The binding site on PRL2-8 mixes exposed aromatic and aliphatic side chains with charged and polar groups, spread over helices and loops. A binder has to cover the nonpolar surface without burying polar atoms that lack a partner. Here a 63-residue minibinder, which presents two helices to the site, is varied by substitution. Each trial is made on the best design so far, called the template, and compared with it. All structures and binding effects are computed, and none has been checked by experiment.

Target sequence: MASIPIYPWRLAPAGLATIRQLRARGLRPGGQDVAAQIERPRHRRGPLVAYLYEIDKAKPVRPMTPAKWAALAKANTARRTCPDCKRDAGYVIPASLGMCVTCAYPDDEQRAA

Starting binder sequence: MSEENRRAMRAFIEQMKRGLDTLESQLESAIRAGRSRRKIAAIEIPARKLRALIRMMEREKAQ

Computed backbone of the complex, before any changes:
């Protein structure tokens, strides 16, 4: 599906909705691809574009729950663990270093004062 | 959101803030140690990203 339909403002089929319209109904796109777009012309500017999703493929908005917060905290704890020294660094290991700062710059703490 | 949810979100945000404090302290130590600009940036950029994430989560902490 290399291209999607483009509809004029106010002429989109009834089964399509923007993210804003879905959210007003308590829905989200649910992982679907963009199904179409609408364009609204603007005076002396390029058109405004909004993306449309199929209402039939939309899913209810999922609130965060205590279980989801706990799962996020557990995943974050794993990302704080230094792969070199195996200690909890207290922060997510930076991709730029690939290890905690102590492992990357061992001499810096020699004179911590 | 429920009280249980708010408590869990607060605890998560507070842990991220403690991590930022640690990272900023290590940044200061690297600067004091005279590390190159590139080595300092390797700490500073992740620290700024973490600060931005904390700010975003503080805004999403709706009551």
């Amino acid at each position: 599906m290399a291209s999607i339909p483009i509809y004029p403002w106010r002429l989109a089929p009834a089964g399509l909705a923007t993210i804003r319209q879905l959210r007003a109904r308590g829905l989200r796109p649910g992982g679907q691809d963009v199904a179409a777009q609408i364009e609204r012309p603007r005076h002396r500017r390029g058109p405004l574009v909004a993306y449309l999703y199929e209402i039939d493929k939309a899913k209810p908005v999922r609130p965060m729950t205590p279980a989801k917060w706990a799962a996020l905290a557990k995943a974050n704890t794993a990302r704080r663990t230094c792969p070199d020294c195996k200690r909890d660094a207290g922060y997510v290991i930076p991709a730029s270093l690939g290890m905690c700062v102590t492992c990357a710059y061992p001499d810096d703490e020699q004179r911590a004062a | 959101m429920s009280e249980e949810n708010r408590r869990a979100m607060r605890a998560f945000i507070e842990q991220m803030k403690r991590g930022l404090d640690t990272l900023e302290s290590q940044l200061e130590s690297a600067i004091r140690a005279g590390r190159s600009r590139r080595k300092i940036a390797a700490i500073e950029i992740p620290a700024r990203k973490l600060r931005a994430l904390i700010r975003m989560m503080e805004r999403e902490k709706a009551q």

The first trial substitutes N to M at position 5, in the binder's first helix. This asparagine hydrogen-bonds to the target's W69 and M64 backbone and rests against T65 and P66. The substitution is expected to reduce affinity. The variant has no reliably modeled placement, plausibly because methionine cannot replace the amide's hydrogen bonds.

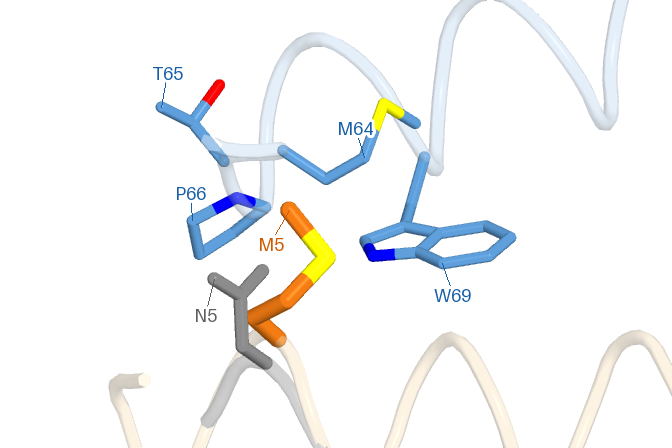
N to M at position 5, overlaid on the earlier pose, with the old side chain gray, the new one orange and target M64, T65, P66 and W69 blue. In every panel, a dashed line is a polar contact in that particular model; the text follows the consensus of the predictions, so the two can differ.

One helical turn along, A to S at position 8 alters a methyl group lying against target W69. The variant scores below the template, and its binding geometry is uncertain. A hydroxyl may suit the indole surface poorly, and serine also favors helices less than alanine does.

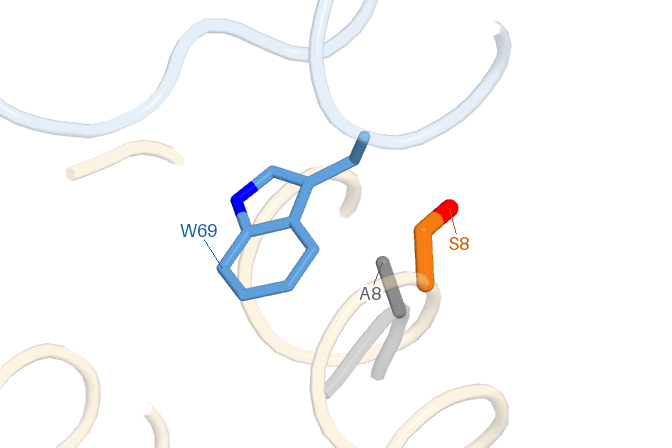
A to S at position 8, with target W69.

The next trial pairs Q to N at position 15 with A to V at position 42. The glutamine hydrogen-bonds to target R80, and the alanine, in the second helix, touches target L97. The pair is computed to be unfavorable and yields no dependable pose. A shorter amide may fall short of its partner, or branched valine may strain the helix; the effects cannot be separated.

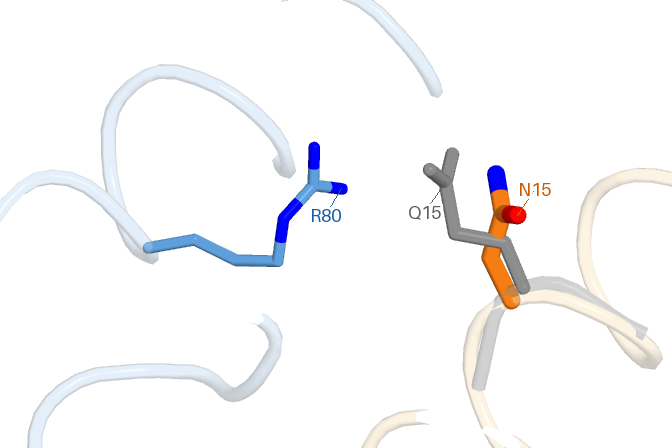
Q to N at position 15, overlaid on the earlier pose, with target R80.

Q to M at position 15 changes the same partner of target R80 on its own. It comes out behind in the prediction, again without a settled pose. Methionine is about as long as glutamine, so both trials are consistent with a need for a polar group as well as reach.

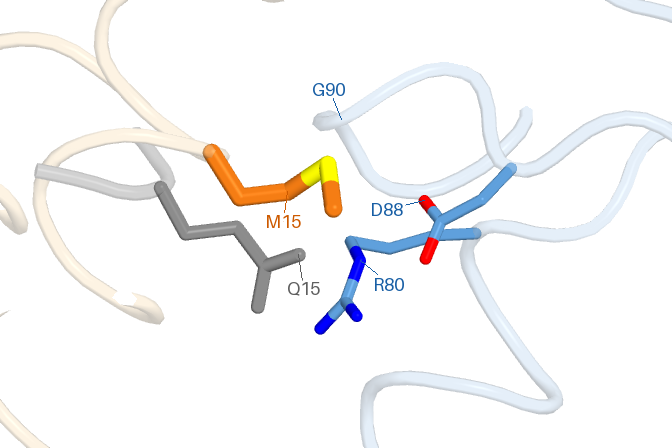
Q to M at position 15, with target R80, D88 and G90.

Three substitutions follow together: M to F at position 9, F to E at position 12 and I to M at position 43. On the target, the methionine touches W69, the phenylalanine spans W69, L72, A73 and N76, and the isoleucine meets V101 and Y105. The combination is expected to reduce affinity, and the binder cannot be placed with confidence. A carboxylate on a largely nonpolar patch is a likely liability, though it is not tested alone.

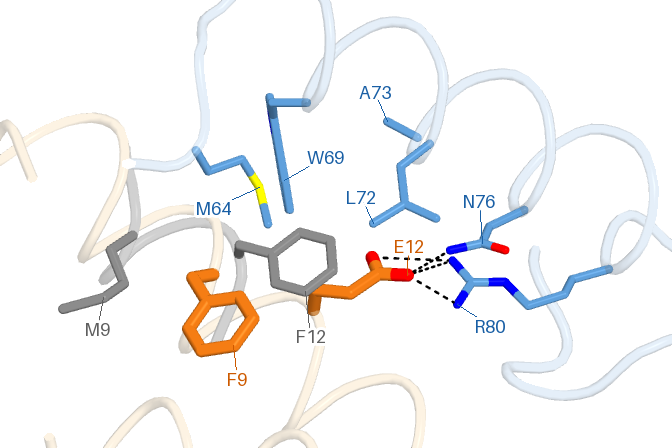
F to E at position 12 and M to F at position 9, with target M64, W69, L72, A73, N76 and R80.

A to W at position 8 puts a large ring system where the alanine meets target W69. This variant scores below the template and has no well-defined pose. With the serine result, it suggests that the position suits a side chain that is both small and nonpolar.

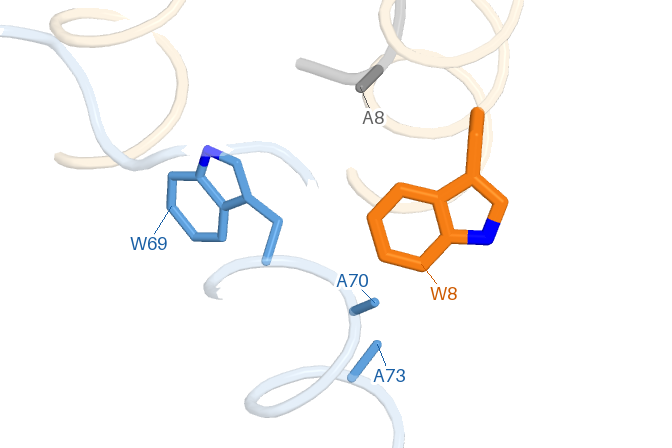
A to W at position 8, with target W69, A70 and A73.

N to R at position 5 is then combined with M to W at position 9. Both original residues contact target W69, and the asparagine also bonds to the target's M64 backbone. The prediction puts the variant behind, with its placement unresolved. Both replacements are bulkier, and either could crowd the target's tryptophan.

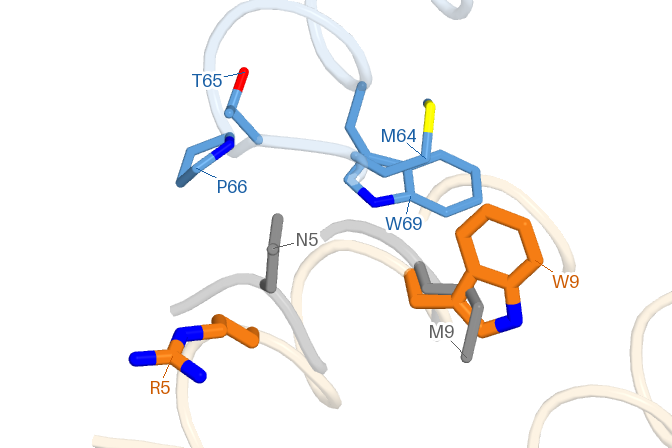
N to R at position 5 and M to W at position 9, overlaid on the earlier pose, with target M64, T65, P66 and W69.

Another trial couples N to D at position 5 with M to R at position 57, a second-helix residue that also touches target W69. The result is computed to be strongly unfavorable, and no trustworthy pose emerges. Aspartate keeps asparagine's shape but cannot donate a hydrogen bond, while arginine brings charge to a nonpolar contact. Either may contribute.

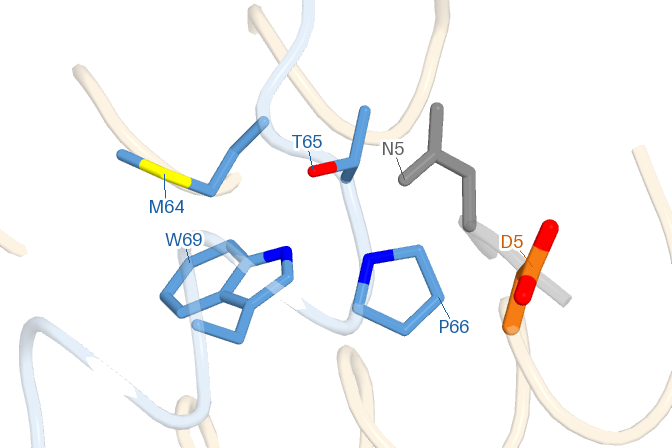
N to D at position 5, with target M64, T65, P66 and W69.

L to I at position 53 moves a methyl branch on a second-helix residue that has no consistent target contact. This substitution is expected to enhance affinity greatly, and it enters the template. The isoleucine sits against target R25 and I55. Binder F12 trades target N76 for R25, and binder K49 gains hydrogen bonds to target Q21 and the L16 backbone. These wider changes suggest that the new shape helps the binder seat differently.

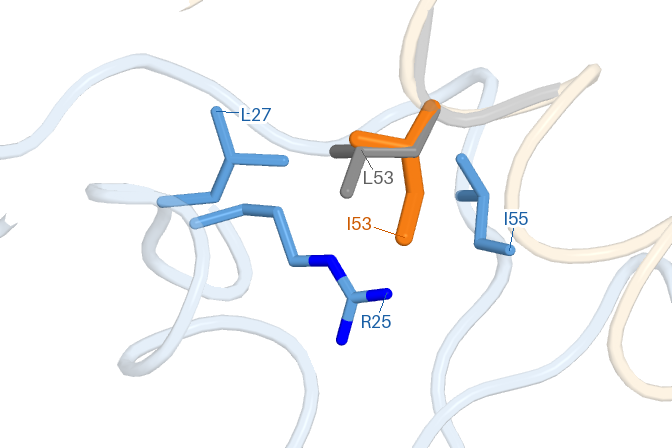
L to I at position 53, with the old binder overlaid on the new pose and target R25, L27 and I55.

K to E at position 49 reverses the charge of that lysine, which besides its hydrogen bonds touches target A14 and I55. The variant scores far below the template. Glutamate only grazes target A14, G15, R25 and I55, and binder N5 loses target P66, although binder M56 gains target A58. The likely cause is that a shorter side chain with no donor cannot keep the lysine's hydrogen bonds.

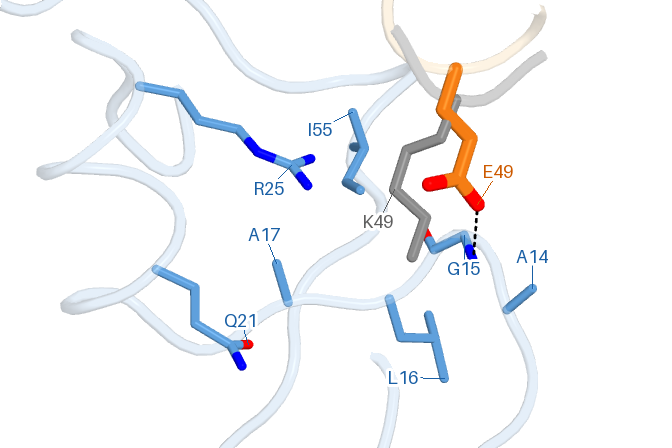
K to E at position 49, with target A14, G15, L16, A17, Q21, R25 and I55.

The next trial makes G to E at position 19, K to R at position 39 and A to M at position 42. In the template, the glycine only skims target G90 and Y91, and the alanine is similarly marginal at target S96, L97 and Y105. The lysine lies on target Y105 and shares a backbone hydrogen bond with it. The set comes out ahead in the prediction and is carried forward.

Binder E19 forms a salt bridge with target R25, touches Y91 and hydrogen-bonds to the V92 backbone. Binder M42 reaches target L97, V101 and Y105, while binder R39 retains contact with Y105 and binder R38 gains it. Binder T22 shifts from target Y91 to G90, and binder Q26 loses its Y91 hydrogen bond and V101 contact. Filling underused positions probably outweighs these losses, but no single substitution can be credited.

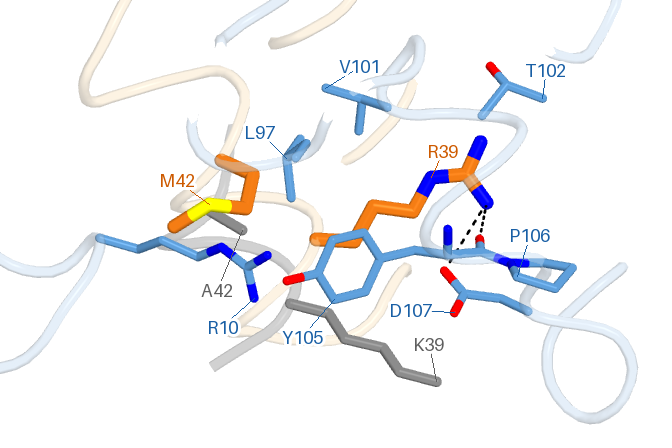
K to R at position 39 and A to M at position 42, with target R10, L97, V101, T102, Y105, P106 and D107.

M to L at position 9 exchanges one nonpolar side chain for another against target W69. The computed effect is strongly unfavorable, and the pose becomes uncertain. Hydrophobicity alone appears insufficient: flexible, unbranched methionine may fit the indole in a way leucine cannot. This would also accord with the earlier variants carrying aromatic residues here.

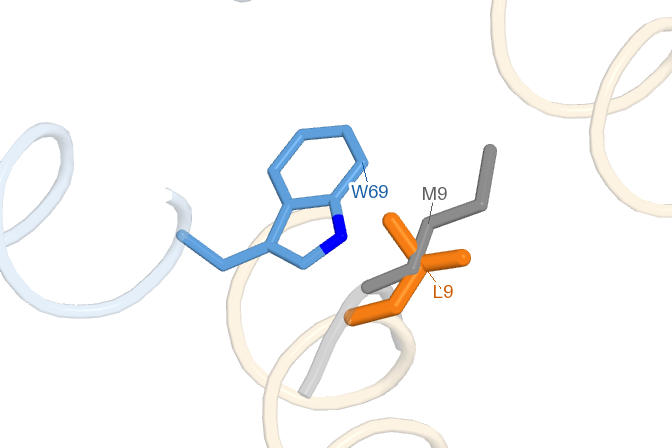
M to L at position 9, overlaid on the earlier pose, with target W69.

F to N at position 12 is tried with K to Q at position 49. The phenylalanine now contacts target R25, W69, L72 and A73, and the lysine still bonds to target Q21 and the L16 backbone. A large reduction in affinity is expected, with no reliable placement. The variant gives up both a broad aromatic contact and a long cationic donor, and either loss could matter.

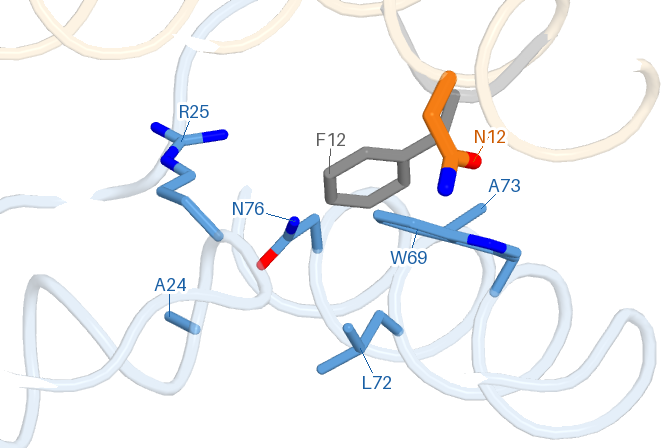
F to N at position 12, overlaid on the earlier pose, with target A24, R25, W69, L72, A73 and N76.

Two second-helix substitutions come next, P to M at position 46 and M to L at position 57. The proline has no persistent target contact in this template, and the methionine touches target L27 and W69. The pair scores above the template in predicted binding and is retained. Binder M46 contacts target Y91, P94 and V101, binder L57 keeps only L27, and binder M56 gains target D56. Replacing proline may both regularize the helix and fill a nonpolar gap, although the leucine's share is unknown.

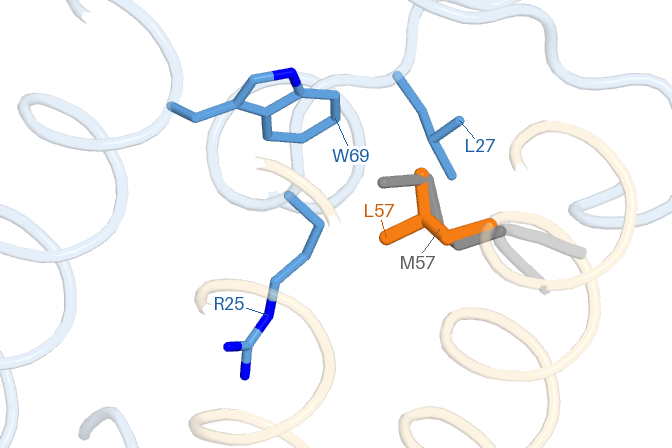
M to L at position 57, with target R25, L27 and W69.

I to V at position 45 accompanies L to I at position 50. The original residues make only glancing contacts, the first with target A12 and A14 and the second with target R25. Predicted affinity is essentially unchanged, so the template stays. The valine rests on target A14 and the new isoleucine remains marginal, suggesting that these peripheral positions tolerate conservative changes.

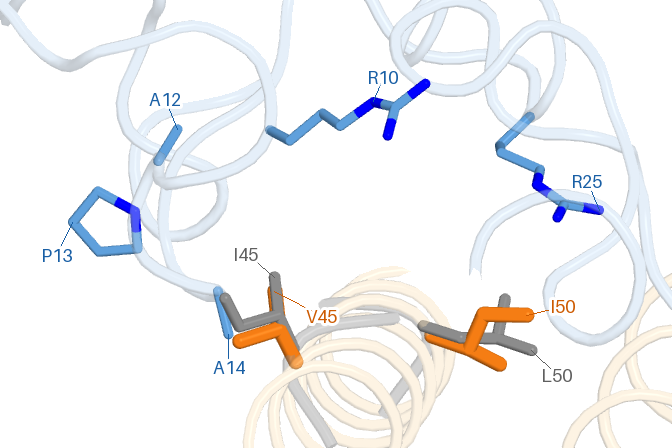
I to V at position 45 and L to I at position 50, with target R10, A12, P13, A14 and R25.

A further trial combines M to L at position 16, T to N at position 22 and I to L at position 53. These residues touch target R25, target G90, and target R25 and I55, respectively. The variant comes out behind in the prediction. All these contacts persist, while binder N22 adds a hydrogen bond to the target's G90 backbone, binder L53 adds target L27 and binder F12 regains target N76. The contacts do not explain the decline, although it agrees with the earlier preference for isoleucine at position 53.

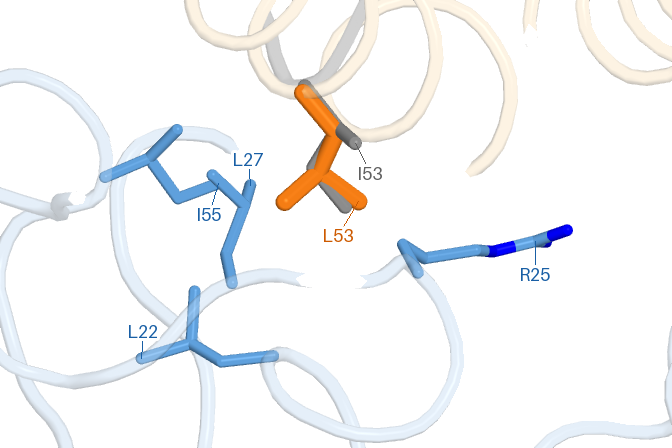
I to L at position 53, with target L22, R25, L27 and I55.

The best design overall carries G to E at position 19, K to R at position 39, A to M at position 42, P to M at position 46, L to I at position 53 and M to L at position 57. It is expected to bind far better than the starting design, and its interface is modeled with confidence.

Final binder sequence: MSEENRRAMRAFIEQMKRELDTLESQLESAIRAGRSRRRIAMIEIMARKLRAIIRMLEREKAQ

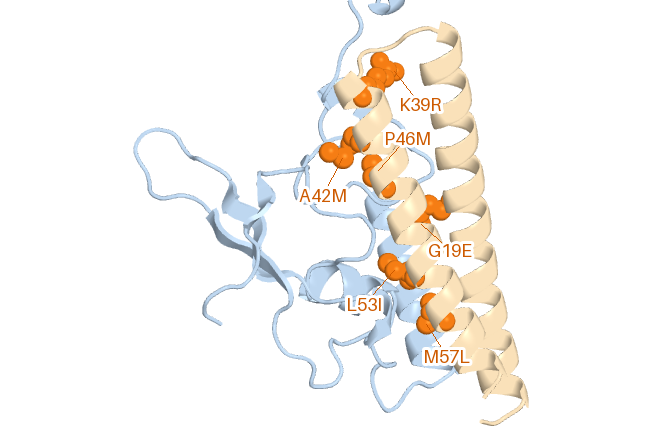
The final complex, with the target pale blue, the binder pale orange and side chains that differ from the start as orange spheres.

Around target W69, the predictions favor a binder with a hydrogen-bonding amide at position 5, a small nonpolar residue at 8, methionine at 9 and, on evidence from combined substitutions, an aromatic ring at 12. Glutamine is preferred at 15, where it finally bonds to target T77 and the A73 backbone. Near target Q21, R25 and I55, they favor lysine's long donor side chain at 49 and isoleucine at 53. As parts of favorable sets, glutamate at 19 pairs with target R25, while methionines at 42 and 46 and arginine at 39 cover the surface formed by target Y91, P94, L97, V101 and Y105. The predictions weigh against added bulk, polarity or branching at the nonpolar contacts with target W69, loss of the amide at 5, and negative charge at 49.